The target is a CENP-V/GFA domain-containing protein from Agaricineae.

Target sequence: MSEEKTYHANCLCSEVKFTLQGEPFHFVICHCRNCKQVAGSAFMANAMFKPAQVKVIEGRDLIKEYADSNTLTGNTISRSFCSKCGSTLFIAPAGGGIIITHPSLIEETVAWVPKKEFHNDQRWPWVKEITFQPKKKAKL

Starting nanobody, numbered sequentially along the chain: QVQLQESGGGLVQPGGSLRLSCAASGSISSFFFVGWYRQPPGKQREWVATIWSNGIINYADSVKGRFAISRDNAKNTVYLQMNDLKPEDTAVYYCNAYQNLLFSWGQGTQVTVSS

Predicted structure:
Amino acid sequence: MSEEKTYHANCLCSEVKFTLQGEPFHFVICHCRNCKQVAGSAFMANAMFKPAQVKVIEGRDLIKEYADSNTLTGNTISRSFCSKCGSTLFIAPAGGGIIITHPSLIEETVAWVPKKEFHNDQRWPWVKEITFQPKKKAKL
Amino acid sequence: QVQLQESGGGLVQPGGSLRLSCAASGSISSFFFVGWYRQPPGKQREWVATIWSNGIINYADSVKGRFAISRDNAKNTVYLQMNDLKPEDTAVYYCNAYQNLLFSWGQGTQVTVSS
Repeated sequence: MSEEKTYHANCLCSEVKFTLQGEPFHFVICHCRNCKQVAGSAFMANAMFKPAQVKVIEGRDLIKEYADSNTLTGNTISRSFCSKCGSTLFIAPAGGGIIITHPSLIEETVAWVPKKEFHNDQRWPWVKEITFQPKKKAKL
Repeated sequence: QVQLQESGGGLVQPGGSLRLSCAASGSISSFFFVGWYRQPPGKQREWVATIWSNGIINYADSVKGRFAISRDNAKNTVYLQMNDLKPEDTAVYYCNAYQNLLFSWGQGTQVTVSS
């Protein structure tokens, strides 16, 4: 798997644009209440990158950050979003140099598969636990 | 590009105290958070403490109760007060500031805890 690709991502209004160089080193689904609130969804998809892989190419001045200190771990994290359209963009925890972003922002089709789900005790009852296959079965 | 300069490191006996300073070339209040990291000899850099722009503070478990992070916006400086120092606190200490996906690192200051 893995070749060096550049992925192109943007917020809903397309005024924030960034690239991802290469693949995420981890990809997870989070069911915590804060992630669901931010996503407006039953879970949040979190792909994890080293900061050097992430480059903002337009709209940096539109990115605003919120210090989320009411987390299940008790650790504070930065949640960033586009100030024009509200799209959630990045999570930056203070304890280590990683940048988390969300595959839904990426223009290209990605084959990344989450490795696990976090905070399963907060998964809503109608959402089945997701079983992932690492490779696709393709037919020509 | 904001520059960060650490100072205050040195040699201290076990049980002693040191106060590290991280002075910024620009306004420290413009950073979303500022933190301290350390790299012990032969080990990877590890997080120590963070002070956020809204005043929230987080510590690594290994330093809770012994270290205190603070900032002085008028002096554009963040401090790390280190008390009850132990030999395992020996490391190069780095300050780090974050704003909008950009991390700025200082050059580090050596702390050695030894009799």

Nothing here was measured: all structures and effects on binding are a model's predictions.

## Mutant 1

The binder with Tyr98→Arg, Leu101→Glu and Leu102→Phe is predicted to fall far short of the running best, the starting nanobody. In CDR3, Tyr98 hydrogen-bonds to the target's Glu65 and rests against Ala92, Leu101 meets target Phe90 and Ile99, and Leu102 meets target Arg60. The mutant cannot be placed reliably on the target. Putting glutamate against a hydrophobic patch is a plausible cost, but no swap is isolated.

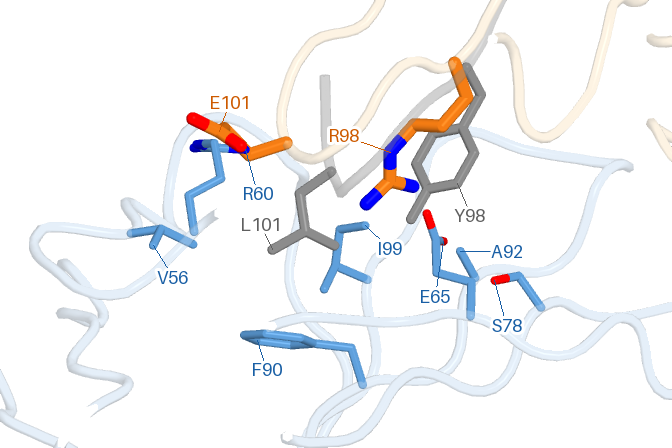
Leu101→Glu and Tyr98→Arg laid onto the earlier pose near target Glu65, Phe90 and Ile99, with old side chains gray, new ones orange and target residues blue. In every panel, a dashed line is a polar contact in that particular model; the text counts only contacts that most of the models share.

## Mutant 2

Per the model, Phe32→Leu probably impairs recognition of the target. The CDR1 phenylalanine lies across target Glu65, Tyr66, Ala67 and Ser78, whereas the leucine variant has no dependable pose. In this background, the broad ring may be needed to steady the complex, and it stays.

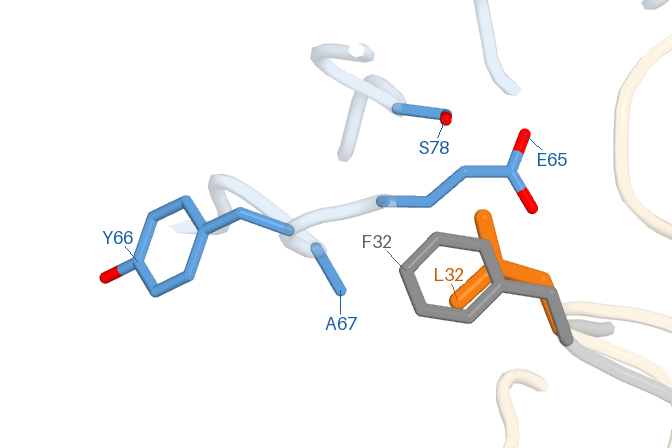
Phe32→Leu beside target Glu65, Tyr66, Ala67 and Ser78.

## Mutant 3

One would expect the variant with Phe33→Leu, Trp52→Asn and Asn100→Leu to bind more tightly than the running best. Phe33 in CDR1 only grazes target Ala94, while leucine settles against both Ala94 and Thr76. In CDR2, Asn52 retains just Ala67 of the target surface that tryptophan covered. In CDR3, Leu100 loses asparagine's hydrogen bonding with target Arg60 but keeps its backbone bond to Glu65 and lies against Arg60, Ile63 and Glu65.

The pose shifts. Binder Tyr37 gains a hydrogen bond to the target's Gly95 backbone, and Trp47 moves from Gly95 to Gly74 and Asn75. Binder Thr50 and Asn58 release target Ala94 and Thr76, respectively. The gain may come from this reseating as a whole, and all three swaps are carried forward.

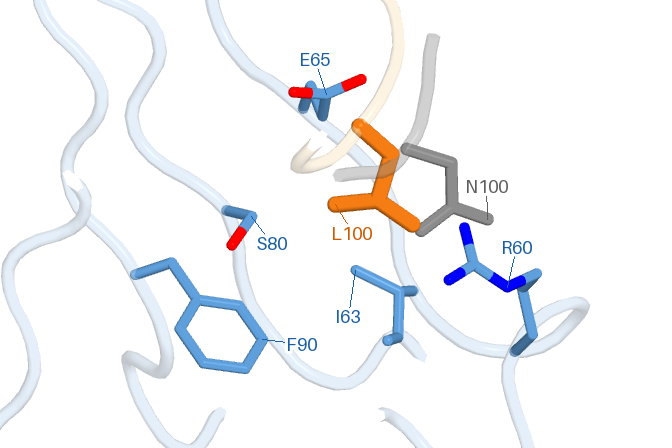
Asn100→Leu near target Arg60, Ile63 and Glu65.

## Mutant 4

The binder with Phe103→Trp is predicted to outbind the running best by a wide margin. This CDR3 residue keeps its contacts with target Pro51 and Ile99, extends to Ala92 and Gly96, and now hydrogen-bonds to the backbone of Pro93 and Ala94. The indole offers a larger surface and an NH donor that phenylalanine lacks, which likely outweighs the loss of binder Tyr37's bond to Ala94. Trp103 is retained.

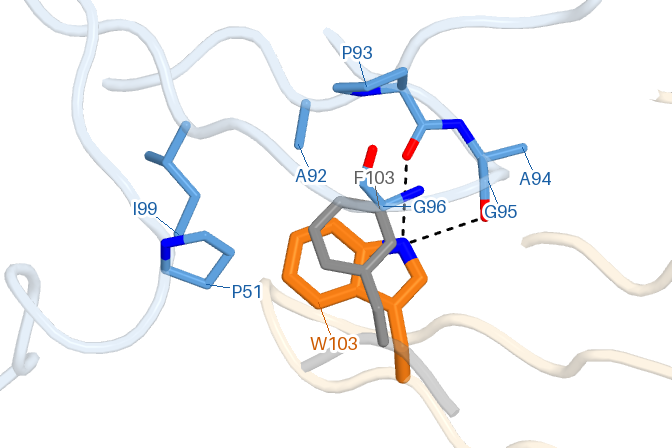
Phe103→Trp among target Pro51, Pro93, Ala94, Gly96 and Ile99.

## Mutant 5

Per the model, Phe32→Leu with Ser53→Lys and Ile57→Leu probably weakens recognition. Leu32 holds target Glu65, Ala67 and Ser78 but no longer reaches Tyr66. Neither CDR2 position touches the target consistently, before or after. Binder Trp47 and Thr50 lose their hydrogen bonds to target Asn75, and Leu100 slips off Arg60. This loosening may explain the decline, and the swaps are dropped.

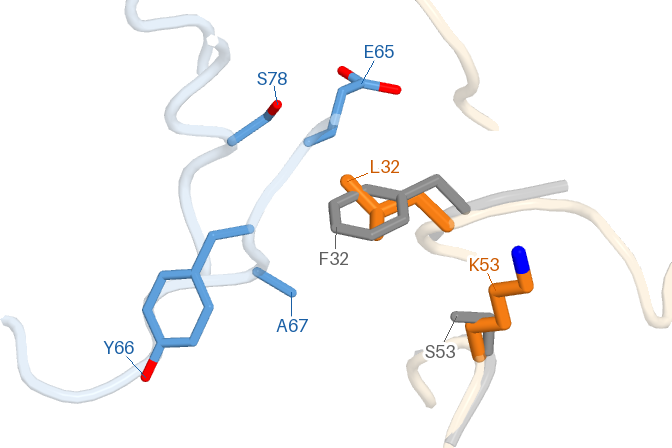
Phe32→Leu and Ser53→Lys, shown with target Glu65, Tyr66, Ala67 and Ser78.

## Mutant 6

The variant with Phe32→Leu, Val34→Met and Ile56→Gly would be expected to bind more tightly than the running best. Leu32 again gives up target Tyr66, and neither position 34 in CDR1 nor 56 in CDR2 makes lasting contact with either side chain. Binder Asn96, however, gains a hydrogen bond to the target's Ala94 backbone. Since Leu32 also appears in two weaker mutants, its companions may help indirectly, perhaps by adjusting the loops, though the contacts do not show how. All three swaps enter the running best.

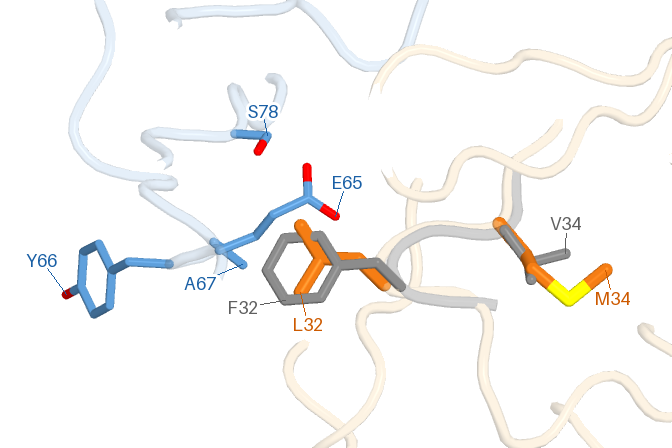
Phe32→Leu and Val34→Met, shown with target Glu65, Tyr66, Ala67 and Ser78.

## Mutant 7

The binder with Leu33→Ile, Asn96→Phe and Tyr98→Phe is predicted to underperform the running best severely. No trustworthy pose emerges. The phenylalanines remove the groups with which Asn96 and Tyr98 can hydrogen-bond to the target's Ala94 backbone and Glu65, while isoleucine reshapes the contact with target Thr76 and Ala94. The lost polar groups are likely contributors, although the effects cannot be separated.

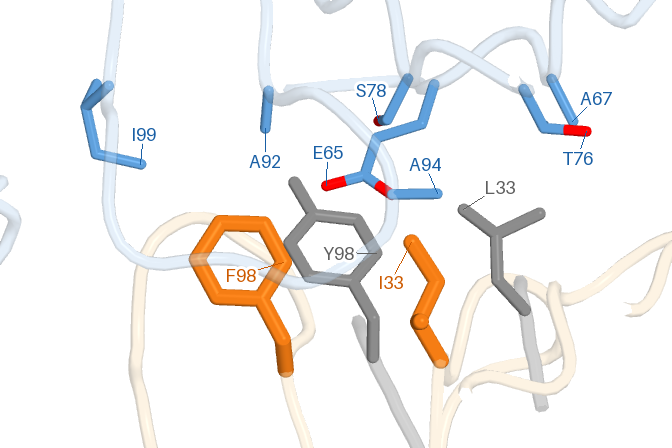
Tyr98→Phe and Leu33→Ile near target Glu65, Thr76, Ala92 and Ala94.

## Mutant 8

Per the model, Leu33→Thr with Gln99→Asn and Trp103→Gln probably impairs recognition greatly. The binding geometry becomes uncertain. Gln99 in CDR3 only brushes target Glu65, so the other swaps are likelier causes. Threonine offers less nonpolar surface to target Thr76 and Ala94, and glutamine can donate hydrogen bonds but lacks the ring that spans target Pro51, Ala92, Gly96 and Ile99.

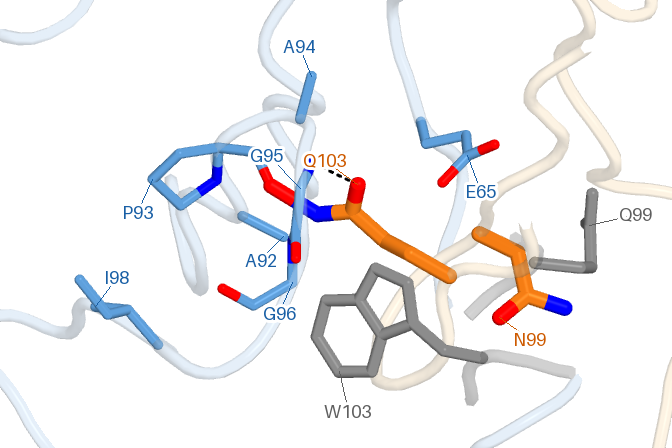
Trp103→Gln and Gln99→Asn near target Glu65, Pro93, Ala94 and Gly96.

## Mutant 9

One would expect the Gln99→Tyr variant to bind about as tightly as the running best. Tyrosine, like glutamine, merely skims target Glu65, suggesting that this side chain contributes little to the interface. The running best keeps Gln99.

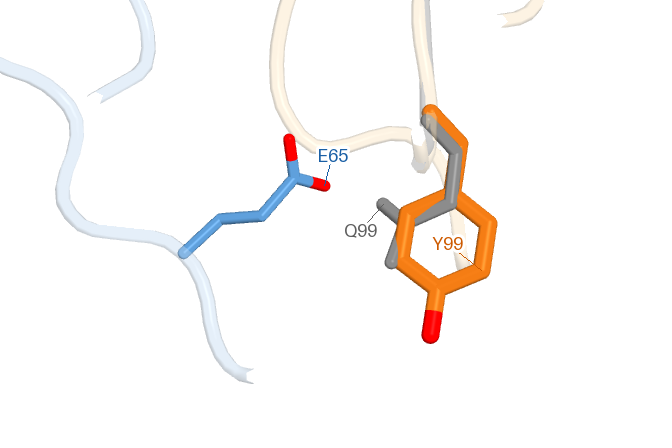
Gln99→Tyr beside target Glu65.

## Mutant 10

The binder with Thr50→Ile, Asn52→Tyr and Tyr98→Phe is predicted to lag far behind the running best. It finds no convincing placement. The swaps remove the hydroxyls with which Thr50 in CDR2 and Tyr98 can bond to target Asn75 and Glu65. Tyr52 also restores bulk beside target Ala67, where the shifted pose may leave less room. Any of these could contribute.

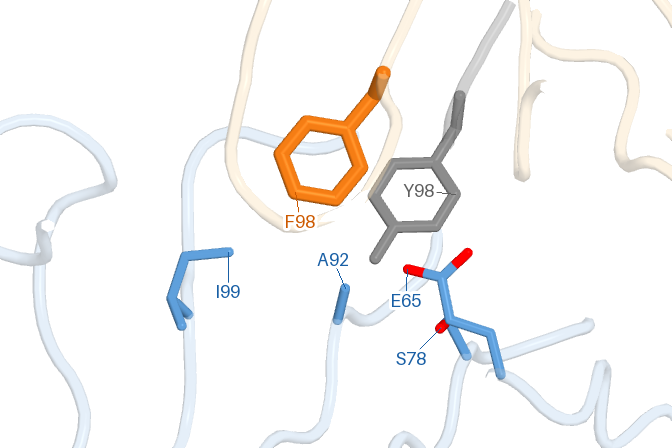
Tyr98→Phe near target Glu65, Ser78, Ala92 and Ile99.

## Mutant 11

Per the model, Tyr98→Thr probably erodes recognition sharply. Tyrosine hydrogen-bonds to target Glu65 and lies against Glu65, Ser78 and Ala92; threonine loses all of this and bonds to the Gly95 backbone instead. Binder Asn96 and Trp103 lose their bonds to the target's Ala94 backbone, and Leu32 leaves Ser78. New contacts from binder Tyr37 to Ala94 and Trp103 to Gly95 do not compensate. A hydroxyl alone seems insufficient without the ring's reach and packing.

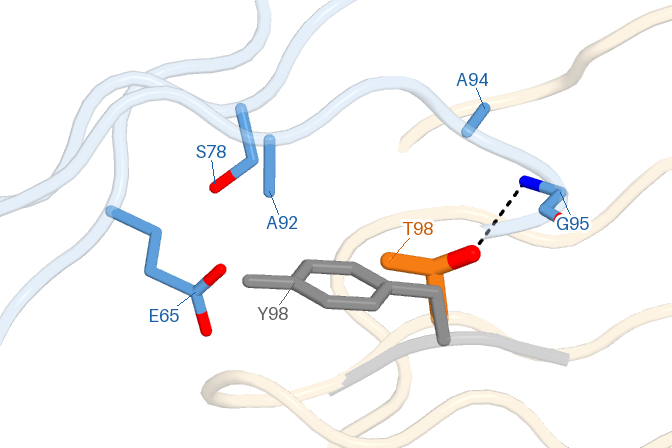
Tyr98→Thr among target Glu65, Ser78, Ala92, Ala94 and Gly95.

## Mutant 12

The variant with Leu32→Ile, Asn58→Asp and Tyr98→Leu would be expected to bind far more weakly than the running best. Its pose is unresolved. Isoleucine changes the shape presented to target Glu65, Ala67 and Ser78, and aspartate adds a charge where CDR2's Asn58 bonds to target Ser69. Leu98 has neither ring nor hydroxyl for Glu65, a loss that fits the other results at this position but is not isolated here.

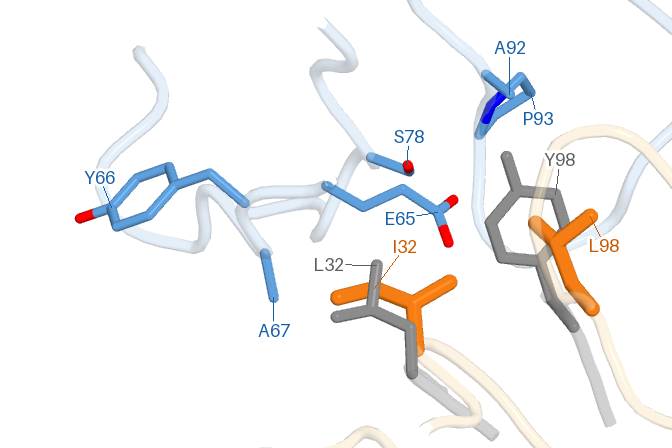
Leu32→Ile and Tyr98→Leu near target Glu65, Ala67, Ser78 and Ala92.

## Mutant 13

The binder with Leu33→Glu is predicted to be far weaker than the running best. Leucine's contact with target Thr76 and Ala94 gives way to a complex that cannot be modelled with confidence. Burying a carboxylate against these small, uncharged residues would probably cost its hydration with little in return.

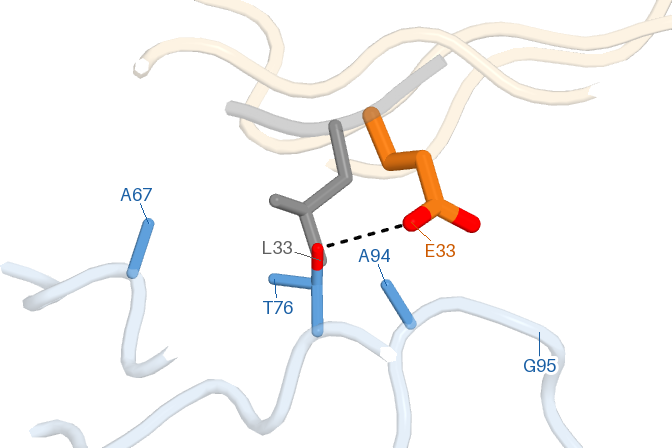
Leu33→Glu near target Ala67, Thr76, Ala94 and Gly95.

## Mutant 14

Per the model, Leu33→Tyr probably damages recognition substantially. Tyrosine keeps target Thr76 but loses Ala94, and binder Asn96 and Trp103 lose their hydrogen bonds to the target's Pro93–Ala94 backbone. Binder Leu32 and Asn58 pick up target Tyr66 and Gly74, to no net benefit. The ring may be too bulky to let CDR3 sit closely on the Ala94 loop.

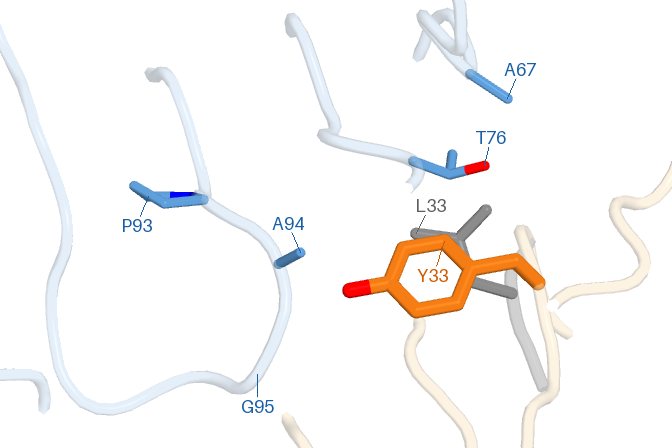
Leu33→Tyr near target Thr76, Pro93, Ala94 and Gly95.

## Mutant 15

One would expect the variant with Leu32→Ile, Leu33→Ile and Asn52→Ser to bind more weakly than the running best. Ile32 loses target Ser78, while Ile33 adds Ile77 and Ser78 to its contacts. Ser52 only grazes target Ala67 and Ser69. Binder Asn54 gains a bond to the target's Ala67 backbone, and Asn58 trades its bond with Ser69 for bonds to that residue's backbone and Thr76. Framework Tyr37 and Trp47, however, both lose their bonds to target Asn75, which may outweigh the additions.

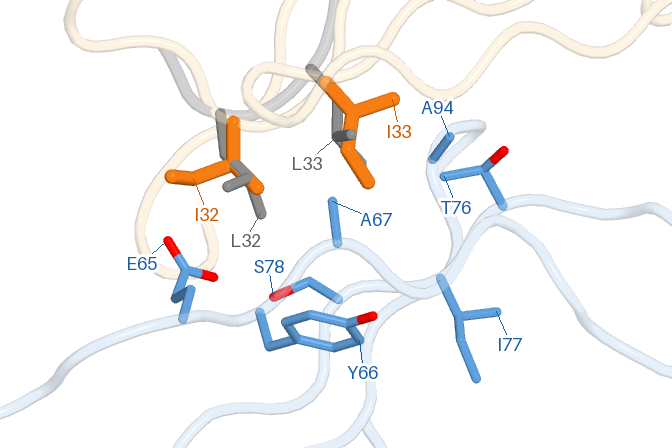
Leu33→Ile and Leu32→Ile near target Glu65, Ala67, Thr76, Ser78 and Ala94.

## The final design and the target's preferences

Mutant 6 is the best overall, carrying Phe32→Leu, Phe33→Leu, Val34→Met, Trp52→Asn, Ile56→Gly, Asn100→Leu and Phe103→Trp. Its interface is modelled with confidence, and it is predicted to bind far better than the starting nanobody.

Final sequence: QVQLQESGGGLVQPGGSLRLSCAASGSISSFLLMGWYRQPPGKQREWVATINSNGGINYADSVKGRFAISRDNAKNTVYLQMNDLKPEDTAVYYCNAYQLLLWSWGQGTQVTVSS

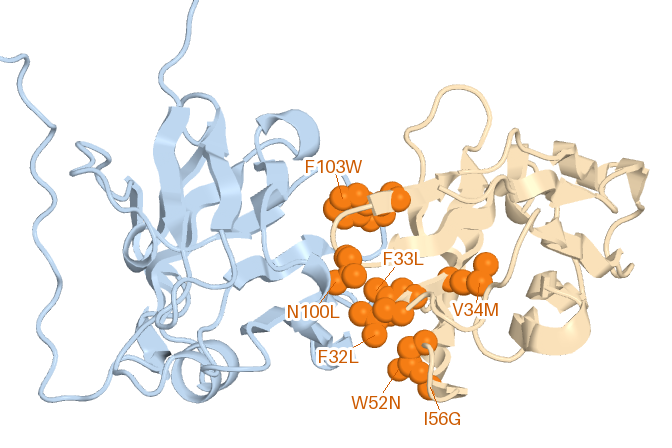
The final complex, with the target pale blue, the binder pale orange and side chains that differ from the start as orange spheres.

The predictions favor two CDR3 aromatics that both pack and hydrogen-bond: Tyr98 against target Glu65, Ser78 and Ala92, and Trp103 against target Pro51, Ile99 and the Pro93–Ala94 backbone. At binder position 33 they favor a medium-sized aliphatic side chain, leucine, facing target Thr76 and Ala94.

Supporting roles are less directly tested. Binder Leu100 and Leu101 cover target Ile63, Phe90 and Ile99. Polar groups on binder Tyr37, Trp47 and Thr50 hold target Asn75, while Asn58 bonds to Ser69 and Asn96 to the Ala94 backbone. Binder Leu32 and the compact Asn52 are favored only alongside their accompanying swaps, and position 99 accepts glutamine or tyrosine.

The predictions argue against replacing Tyr98, shrinking Trp103, or putting glutamate or tyrosine at position 33. They also disfavor changes that gain contacts elsewhere while giving up hydrogen bonds to the target's Asn75 or its Pro93–Ala94 backbone.